The target is a Rieske domain-containing protein from Chloroflexota, or possibly one domain of it: MPFVKLGKVSDIPEGSGKMYEIEDRWISVFKVNGELKAIDDICSHAEAYLHEGELENYEIECNAHGARFDLRTGKVCSGPAVLPIDTFPVRIQKGSFEVDI

The starting binder is an antibody Fv: VH: QITLKESGPTLVKPTQTLTLTCTVSGFSLTKSFIHWIRQPPGKALEWLGVILYNGYKPYNAAFMSRLTITKDNSKNQVVLTMNNMDPVDTATYYCARETYGEHSSFYWGQGTLVTVSS VL: DIQMTQSPSSLSASVGDRVTITCKASQDIRKYLAWYQQKPGKAPKLLIYDASNRATGVPDRFSGSGYGTDFTFTISSLQPEDIATYFCQQNLIFPATFGQGTKLEIK

The two are predicted to dock like this:
């Protein structure tokens, strides 16, 4: 899939994430240690939106039941979720960022 | 307005396959979890399974050998298929959507009674 | 699977009475416990989620409390329209599991 431009790097404050809708998918993009990490926005355990959760380093905690996911790999760090979430490559071009879905 | 409605046969013979359709409106099925739950007469509710926004399908281990959940986003439909029906499978079958956010929201269909008998 | 044990299985009370129903989970479910009301022939109606939060439009005579494994549902002043079966549900771990229900009747 080609990279899709979603916005400016500056749109996302450090330690936070924003949701983007691309075609039929909700993607969240987080800024951690100056890096952008893109994941599916919907928790794999419950219909809840990960960009609204608590971010701690590279772990995002779902606000529904407290499942935690690693932003770099999509793997579950702690339950109740058992299924990983998808991650997407991000690249930066002239102050903007793009995501490969 | 969010609605879910179950439809399908009300009488099924033992060994036959049950197919129920949940028709939804008022929300995007492509981003939603749809659960199937049943209630045998006079007994507790039993969770059957869920189909996630991305098509993944966690099933209750007790039913997983006979259970299939599929969806068609363009028709706003989620379909439950349960093979090899038995009289003990007589129950009211519900589809439901549960969302979690600032305030959790829970939407159930009206249910459809399926009787399994000769 | 997490088993939900509900008590009592049936209860008869007068209008105006305080009614208390308990639910015990077989393992720690933190706050992730819901209470439902179900009238004959109807779908369940959510009353309480996350142990203590009233769902939209639910009268304030309905309340819940608890954390971990022990949970309590209370109707502070029973009304005639509260005749129903009440049950708890944990939604922390698949499969979601339900209590067997408490049938509430008015004397």
């Amino acid at each position: 899939m080609p990279f899709v431009k979603l916005g400016k790097v500056s749109d996302i404050p450090e330690g936070s994430g924003k949701m983007y809708e691309i075609e039929d998918r909700w993607i969240s993009v987080f800024k951690v240690n100056g890096e952008l990490k893109a994941i599916d926005d919907i928790c794999s355990h419950a219909e809840a939106y990960l960009h609204e959760g608590e971010l701690e380093n590279y772990e995002i905690e779902c606000n529904a039941h407290g499942a935690r996911f690693d932003l770099r790999t999509g793997k579950v760090c702690s339950g109740p979720a058992v299924l990983p979430i998808d991650t997407f490559p991000v690249r930066i071009q002239k102050g903007s960022f793009e995501v490969d879905i | 307005q969010i609605t879910l409605k179950e439809s399908g046969p009300t009488l099924v013979k033992p060994t036959q396959t049950l197919t129920l359709t949940c028709t939804v409106s008022g929300f995007s099925l492509t981003k939603s979890f749809i659960h199937w739950i049943r209630q045998p007469p006079g007994k507790a509710l039993e969770w059957l399974g869920v189909i996630l926004y991305n098509g993944y399908k966690p099933y209750n281990a007790a039913f997983m050998s006979r259970l299939t959940i599929t969806k068609d986003n363009s028709k706003n439909q989620v379909v439950l298929t349960m093979n090899n029906m038995d009289p003990v499978d007589t129950a009211t079958y519900y589809c439901a959507r549960e969302t979690y956010g600032e305030h959790s929201s829970f939407y159930w269909g009206q249910g459809t009674l399926v009787t399994v008998s000769s | 699977d997490i088993q939900m044990t509900q008590s009592p299985s049936s209860l008869s009370a007068s209008v105006g009475d305080r009614v208390t129903i308990t639910c015990k989970a077989s393992q720690d479910i933190r706050k992730y416990l819901a209470w439902y009301q179900q009238k004959p022939g109807k779908a369940p109606k959510l009353l309480i989620y996350d142990a203590s939060n009233r769902a939209t439009g639910v009268p304030d005579r309905f309340s819940g409390s608890g954390y971990g494994t022990d949970f309590t549902f209370t109707i502070s002043s029973l009304q005639p329209e509260d005749i129903a079966t009440y049950f708890c549900q944990q939604n922390l771990i698949f499969p979601a599991t339900f209590g067997q229900g408490t049938k509430l009747e008015i004397k």

Residues are numbered sequentially along each chain. Every structure and binding effect described here is computed, and none is measured.

The site consists mostly of target loops, including I42 to A48, N63 to H65 and parts of P80 to D86, together with strand residues such as E21, W26 and D40. In the starting model, heavy-chain F33, L52, Y53 and Y100 lie along the first of these loops. Heavy-chain K31 and R97 form salt bridges with target E21 and E47, respectively, while the light chain gathers around target H45, H65 and P80.

## Heavy-chain R97→I

The heavy-chain R97→I mutant is predicted to be a far weaker binder than the starting design. Arginine pairs with the carboxylate of target E47, which a short, uncharged isoleucine cannot do. Losing that salt bridge is a plausible cause, although the mutant cannot be placed reliably on the target and its contacts are unknown.

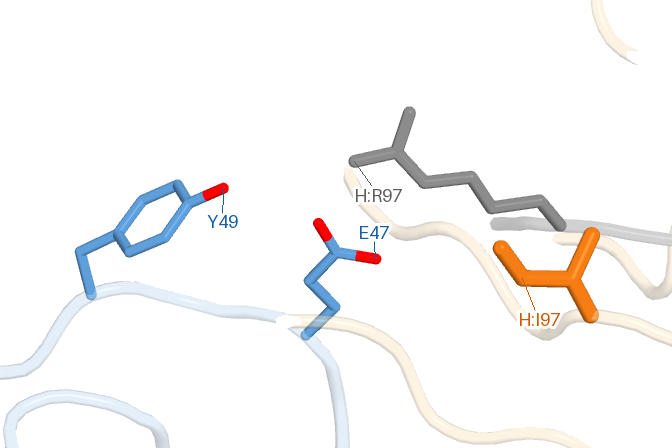
Heavy-chain R97→I, with the old side chain in gray, the new one in orange, and target E47 and Y49 in blue. Each close-up shows one of several predicted models, with close polar atoms joined by dashes; a bond that most other predictions lack is treated as absent in the text.

## Light-chain Y32→L

With light-chain Y32→L, the binder is expected to grip the target less well than the starting design. The tyrosine rests against target H65, and leucine may be a poor substitute for a flat ring beside a histidine. No dependable model of the mutant complex is available to support this reading.

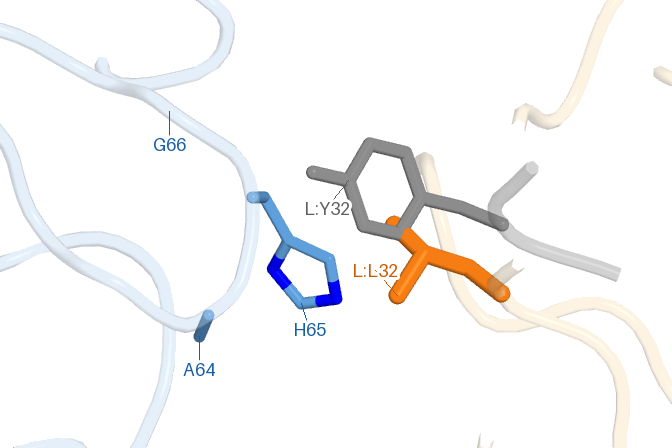
Light-chain Y32→L beside target A64, H65 and G66.

## Heavy-chain S32→N

In the heavy-chain S32→N mutant, predicted binding is diminished, so the starting design stands. Serine only grazes target E47, and the mutant's placement is uncertain, leaving the loss unexplained by contacts. The larger asparagine might disturb the loop that presents heavy-chain K31 and F33.

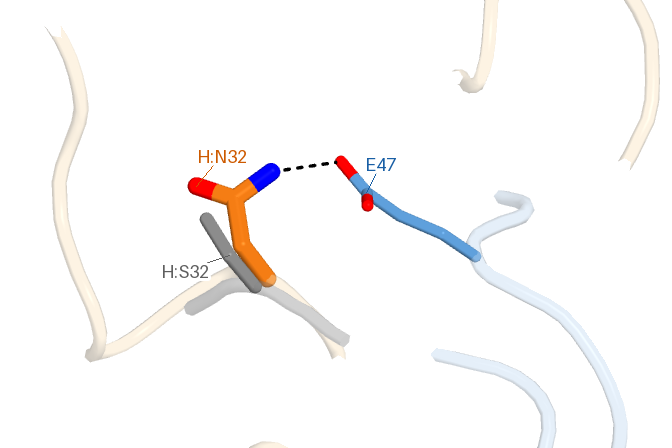
Heavy-chain S32→N near target E47.

## Heavy-chain K31→R and P58→L

Together, heavy-chain K31→R and P58→L seem to help computed binding. Arginine keeps the lysine's salt bridge to target E21 and its packing against W26 and I42, and adds a salt bridge and a backbone hydrogen bond to target D24. Leucine reaches target V82, where proline has no lasting contact.

Elsewhere, heavy-chain F33 and L52 gain packing against target S44 and L83, respectively, and heavy-chain Y56 hydrogen-bonds to target D86. Heavy-chain Y100 leaves target A48, and light-chain N91 loses a hydrogen bond to target H65. Either the broader charged group or the new hydrophobic contact could account for the gain. Both replacements are carried forward.

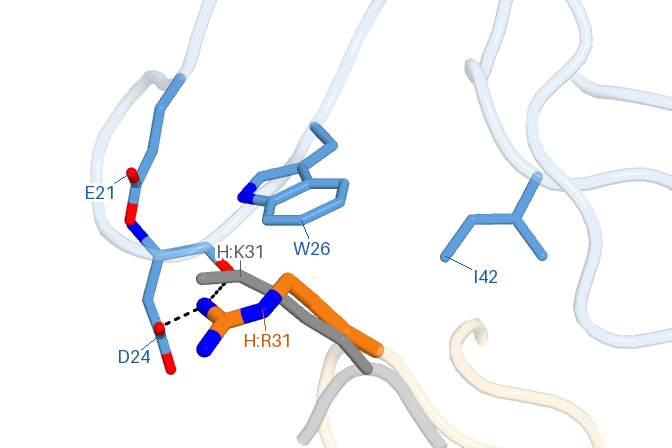
Heavy-chain K31→R among target E21, D24, W26 and I42.

## Light-chain F94→Y

The light-chain F94→Y mutant is essentially no different in predicted binding from the best design so far, and is not kept. The ring still lies against target H45, and the added hydroxyl bonds to that residue's backbone. Such a bond may only repay the cost of taking polar groups out of water.

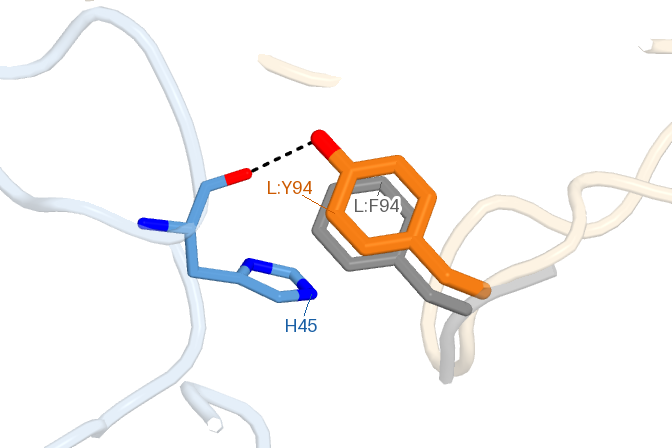
Light-chain F94→Y beside target H45.

## Light-chain A96→Y

With light-chain A96→Y, the modelled grip on the target improves, and the replacement joins the best design so far. Neither residue makes a persistent contact with the target, so the gain has no direct explanation. The larger side chain could support neighbouring binding loops, but this is conjecture.

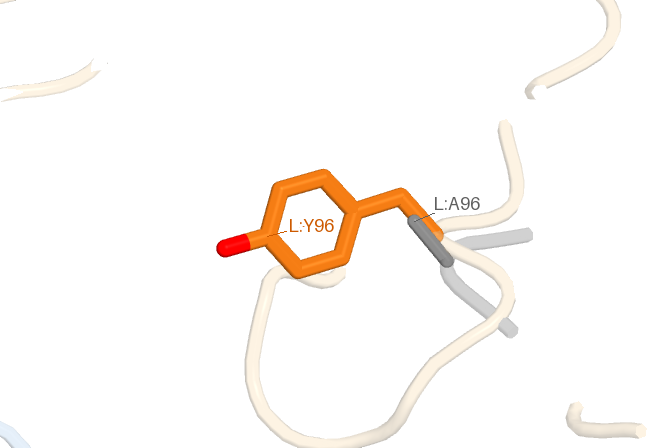
Light-chain A96→Y, with no target residue close enough to be drawn.

## Heavy-chain E98→L

Heavy-chain E98→L lowers predicted binding relative to the best design so far. Glutamate and leucine alike only brush target E47, but in the mutant heavy-chain Y100 loses its packing against target A64. The effect may therefore be indirect, passing through the shape of the CDR-H3 loop.

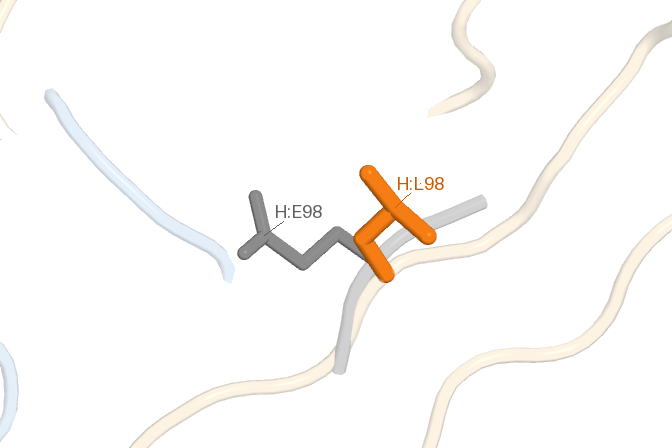
Heavy-chain E98→L, with no target residue within drawing range.

## Heavy-chain R31→Y

Heavy-chain R31→Y seems not to matter for computed binding, and arginine is retained. Tyrosine trades the salt bridge with target E21 for a hydrogen bond and still covers target W26 and I42. It also packs against target D24 and R25 and bonds to the D24 backbone, while heavy-chain T30 loses its own bond there. Broader packing appears to compensate for the missing charge.

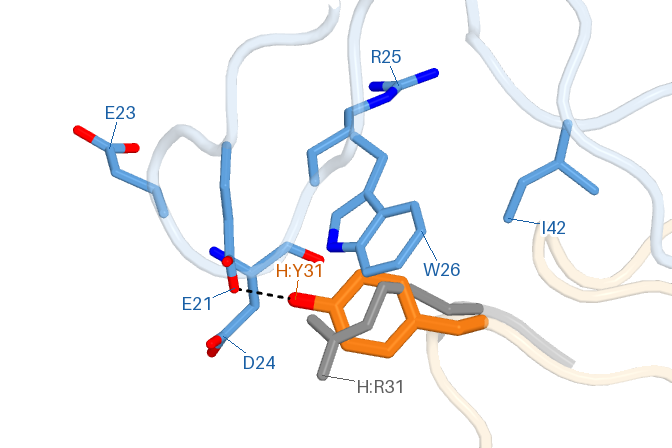
Heavy-chain R31→Y among target E21, D24, R25, W26 and I42.

## Heavy-chain R97→H

The heavy-chain R97→H mutant is a weaker predicted binder than the best design so far. Histidine is shorter than arginine and mostly uncharged at neutral pH, and it scarcely reaches target E47. Taken with the isoleucine result, this suggests that the position needs both length and positive charge to make its salt bridge.

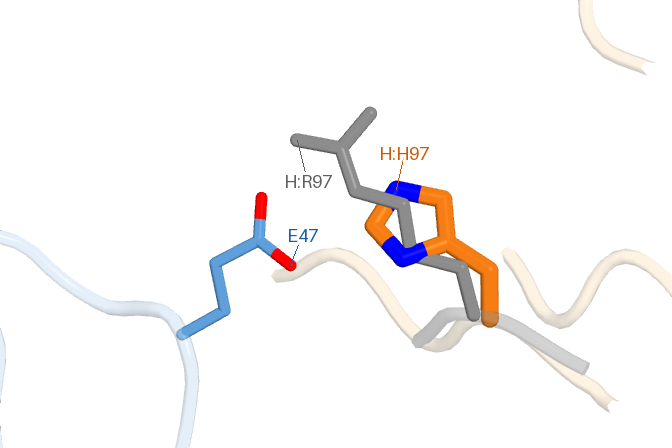
Heavy-chain R97→H near target E47.

## Heavy-chain L52→W and L58→D

With heavy-chain L52→W and L58→D, the binder is predicted to hold the target far less well. Tryptophan exchanges packing against target S44 for a hydrogen bond to its backbone, and aspartate gives up the contacts with target V82 and L83. Heavy-chain T99 gains packing against target E47, but heavy-chain F33, heavy-chain Y53 and light-chain F94 lose theirs against target S44, D40 and H45, respectively. The bulky indole may crowd its neighbours, and a carboxylate is ill suited to a hydrophobic patch, but the two effects cannot be separated.

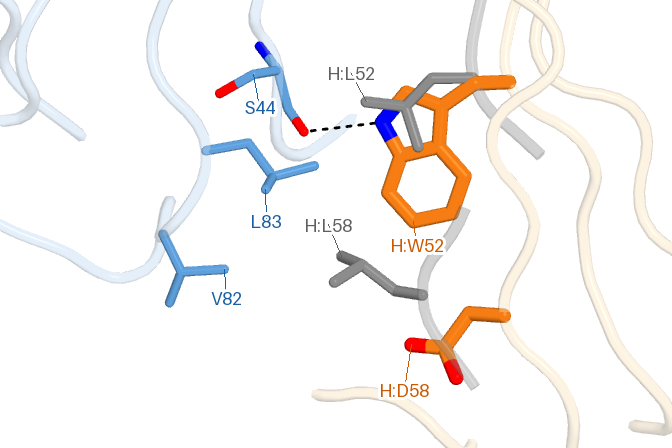
Heavy-chain L52→W and L58→D with target S44, V82 and L83.

## Heavy-chain T99→P

In the heavy-chain T99→P mutant, computed binding is enhanced, and this becomes the best design so far. Proline, like threonine in this background, makes only glancing contact with target E47, but the adjacent heavy-chain Y100 gains a hydrogen bond to the backbone of target N63. Because proline restricts backbone rotation, it may hold CDR-H3 in a shape that suits the site.

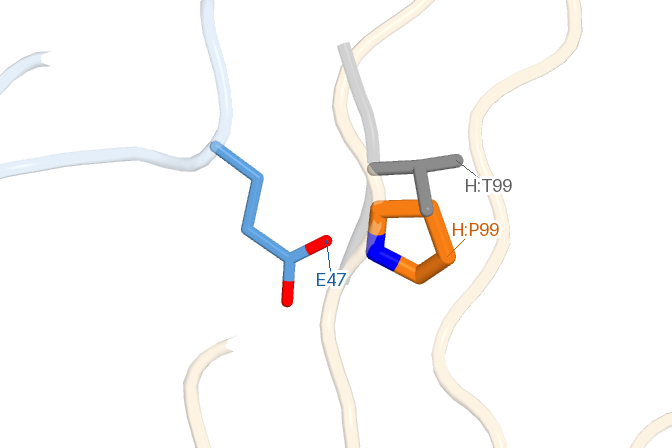
Heavy-chain T99→P near target E47.

## Light-chain F94→Q

Light-chain F94→Q appears to have little bearing on predicted binding and is not adopted. Glutamine gives up most of the ring's contact with target H45. Heavy-chain F33 and light-chain I93 gain packing against target I42 and P80, respectively, while heavy-chain L58 leaves target L83 and heavy-chain Y100 loses its bond to target N63. Light-chain position 94 thus seems not to require an aromatic ring.

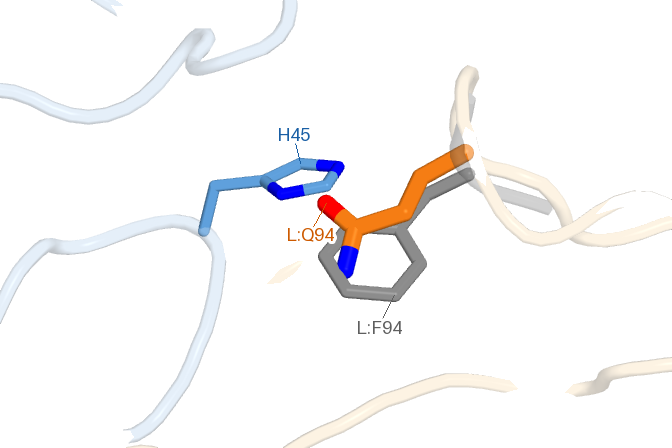
Light-chain F94→Q beside target H45.

## Heavy-chain Y53→R

The heavy-chain Y53→R mutant is modelled as a far weaker binder than the best design so far. Tyrosine packs against target D40 and I42, hydrogen-bonding to D40 and to the I42 backbone. Arginine keeps the packing and forms a salt bridge with target D40, and heavy-chain F33 gains contact with target I42. However, the backbone bond disappears and the new charge sits close to target R25. Repulsion there probably helps to outweigh the salt bridge, a reminder to consider an acidic residue's neighbours before pairing with it.

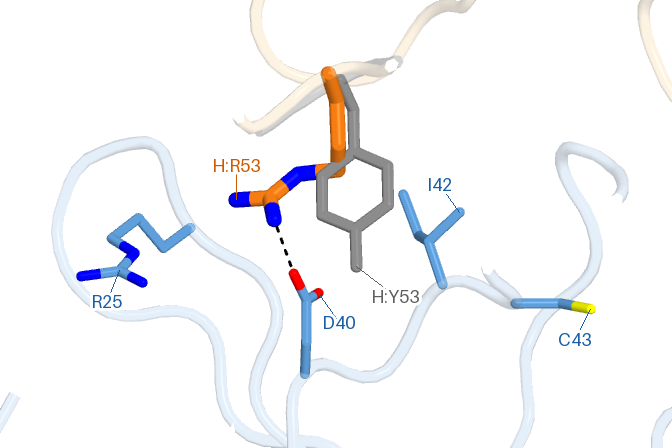
Heavy-chain Y53→R among target R25, D40, I42 and C43.

## Light-chain I93→F

With light-chain I93→F, the expected grip is about the same, so isoleucine stays. Phenylalanine settles against target P80, whereas isoleucine only skims target P80 and H45. Hydrogen bonds are lost between heavy-chain Y100 and target N63 and between light-chain N91 and target H65, which may cancel the added packing.

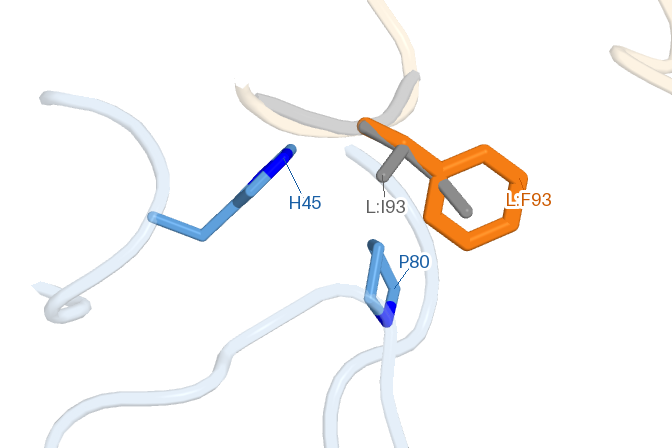
Light-chain I93→F with target H45 and P80.

## Heavy-chain F33→Y

In the heavy-chain F33→Y mutant, predicted binding is greatly diminished. Phenylalanine lies along target S44 to E47, with a backbone hydrogen bond to E47. Tyrosine keeps all of this except the S44 packing and adds hydrogen bonds to the target backbone from C43 to A46. Light-chain Y32 gains packing against target A64, while heavy-chain L52 leaves target L83. The new bonds make the large loss hard to explain from contacts; perhaps burying a hydroxyl against this loop costs more than they return.

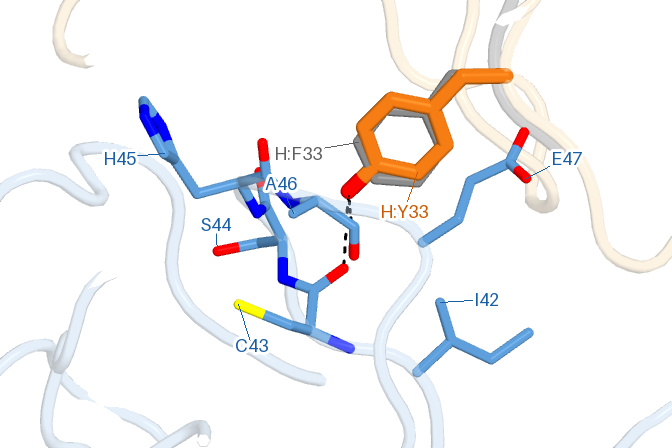
Heavy-chain F33→Y along target I42 to E47.

## Heavy-chain E98→L alongside P99

Heavy-chain E98→L, now made in the design carrying heavy-chain P99, seems not to affect computed binding and is not kept. Leucine loses the glutamate's marginal contact with target E47. Heavy-chain Y100 gains packing against target H65 but loses its contact with target A48 and its bond to target N63. The same replacement is unfavorable beside threonine, so the proline may make the loop less sensitive to it.

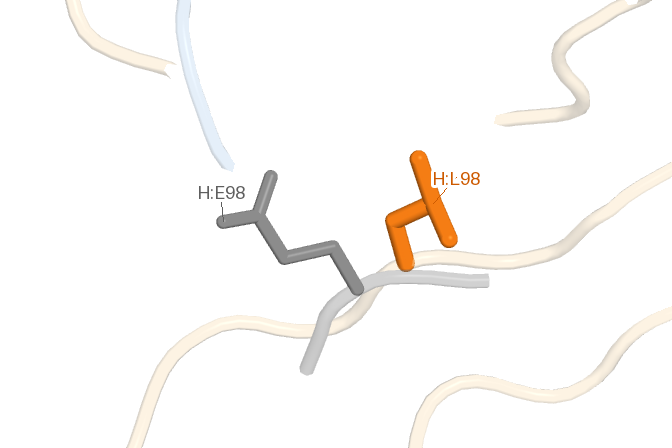
Heavy-chain E98→L, with no target residue near enough to appear.

## Heavy-chain L52→S and light-chain Y32→T

The mutant combining heavy-chain L52→S and light-chain Y32→T is predicted to bind far more weakly than the best design so far. Serine loses the leucine's packing against target S44 and L83. Threonine still meets target H65 but lacks the tyrosine's hydrogen bond to the backbone of target A64. Heavy-chain Y100 gains a backbone bond with target E47, while heavy-chain R97 loses packing there and heavy-chain Y56 loses its bond to target D86. Both smaller side chains probably fill the interface less well, though neither can be blamed alone.

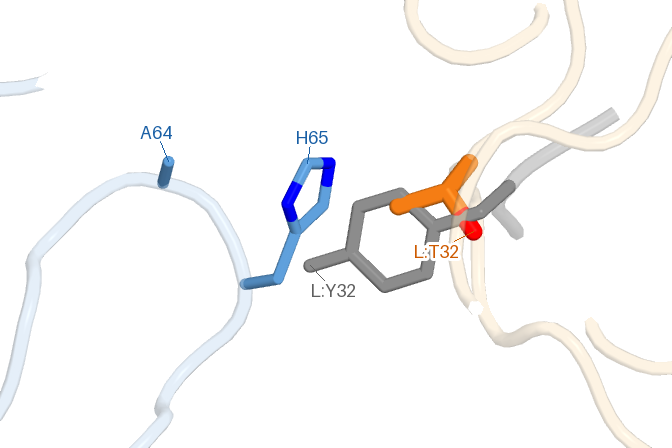
Light-chain Y32→T beside target A64 and H65.

## Heavy-chain F33→H

With heavy-chain F33→H, the modelled grip is weaker than that of the best design so far. Histidine retains the contacts with target A46 and E47 and bonds to the backbone of target C43, but no longer packs against target S44 and H45. Heavy-chain Y53 also loses its bond to the backbone of target I42. As with tyrosine, a more polar ring seems to suit this loop less well than phenylalanine.

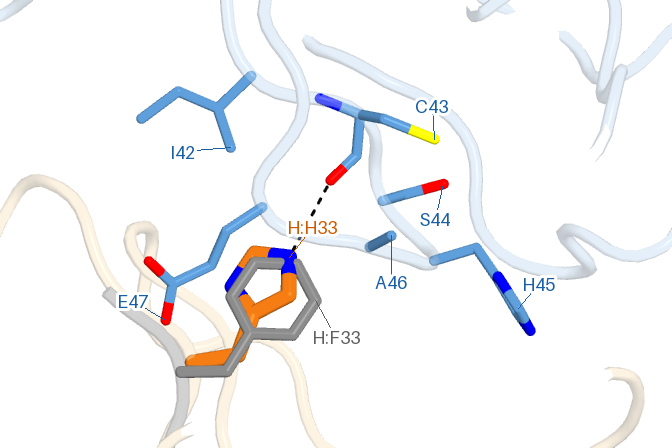
Heavy-chain F33→H along target I42 to E47.

## The resulting design and the site's preferences

The best design overall carries heavy-chain K31→R, P58→L and T99→P with light-chain A96→Y, and is predicted to bind far better than the starting design: VH: QITLKESGPTLVKPTQTLTLTCTVSGFSLTRSFIHWIRQPPGKALEWLGVILYNGYKLYNAAFMSRLTITKDNSKNQVVLTMNNMDPVDTATYYCAREPYGEHSSFYWGQGTLVTVSS VL: DIQMTQSPSSLSASVGDRVTITCKASQDIRKYLAWYQQKPGKAPKLLIYDASNRATGVPDRFSGSGYGTDFTFTISSLQPEDIATYFCQQNLIFPYTFGQGTKLEIK

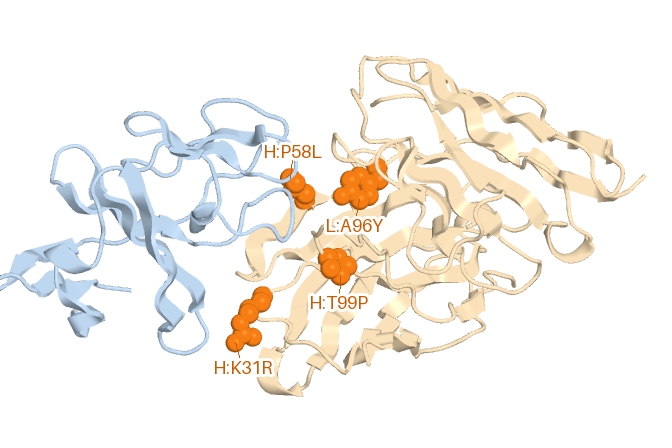
The final complex, with the target in pale blue, the binder in pale orange, and side chains that differ from the start as orange spheres.

The predictions most clearly favor a nonpolar phenylalanine at heavy-chain 33 against target S44 to E47, an arginine at heavy-chain 97 to pair with target E47, and a neutral tyrosine at heavy-chain 53 against target D40 and I42. They also favor tyrosine at light-chain 32, beside target A64 and H65. Leucines at heavy-chain 52 and 58 appear to suit the surface formed by target S44, V82 and L83, although that evidence comes only from paired replacements. Proline at heavy-chain 99 and tyrosine at light-chain 96 are favored despite little or no target contact, possibly because they shape the binding loops.

There is more freedom elsewhere. Heavy-chain 31 accepts arginine or tyrosine, both able to cover target W26 and I42 while offering a polar group to target E21. Light-chain 93 accepts isoleucine or phenylalanine, and light-chain 94 accepts phenylalanine, tyrosine or glutamine.

The predictions argue against polar rings at heavy-chain 33, a positive charge at heavy-chain 53 near target R25, and shorter, uncharged residues at heavy-chain 97. They also suggest caution at heavy-chain 32 and 98, where a replacement can be costly despite minimal contact. Across this site, they favor preserving close packing and the salt bridge to target E47 over simply adding hydrogen bonds.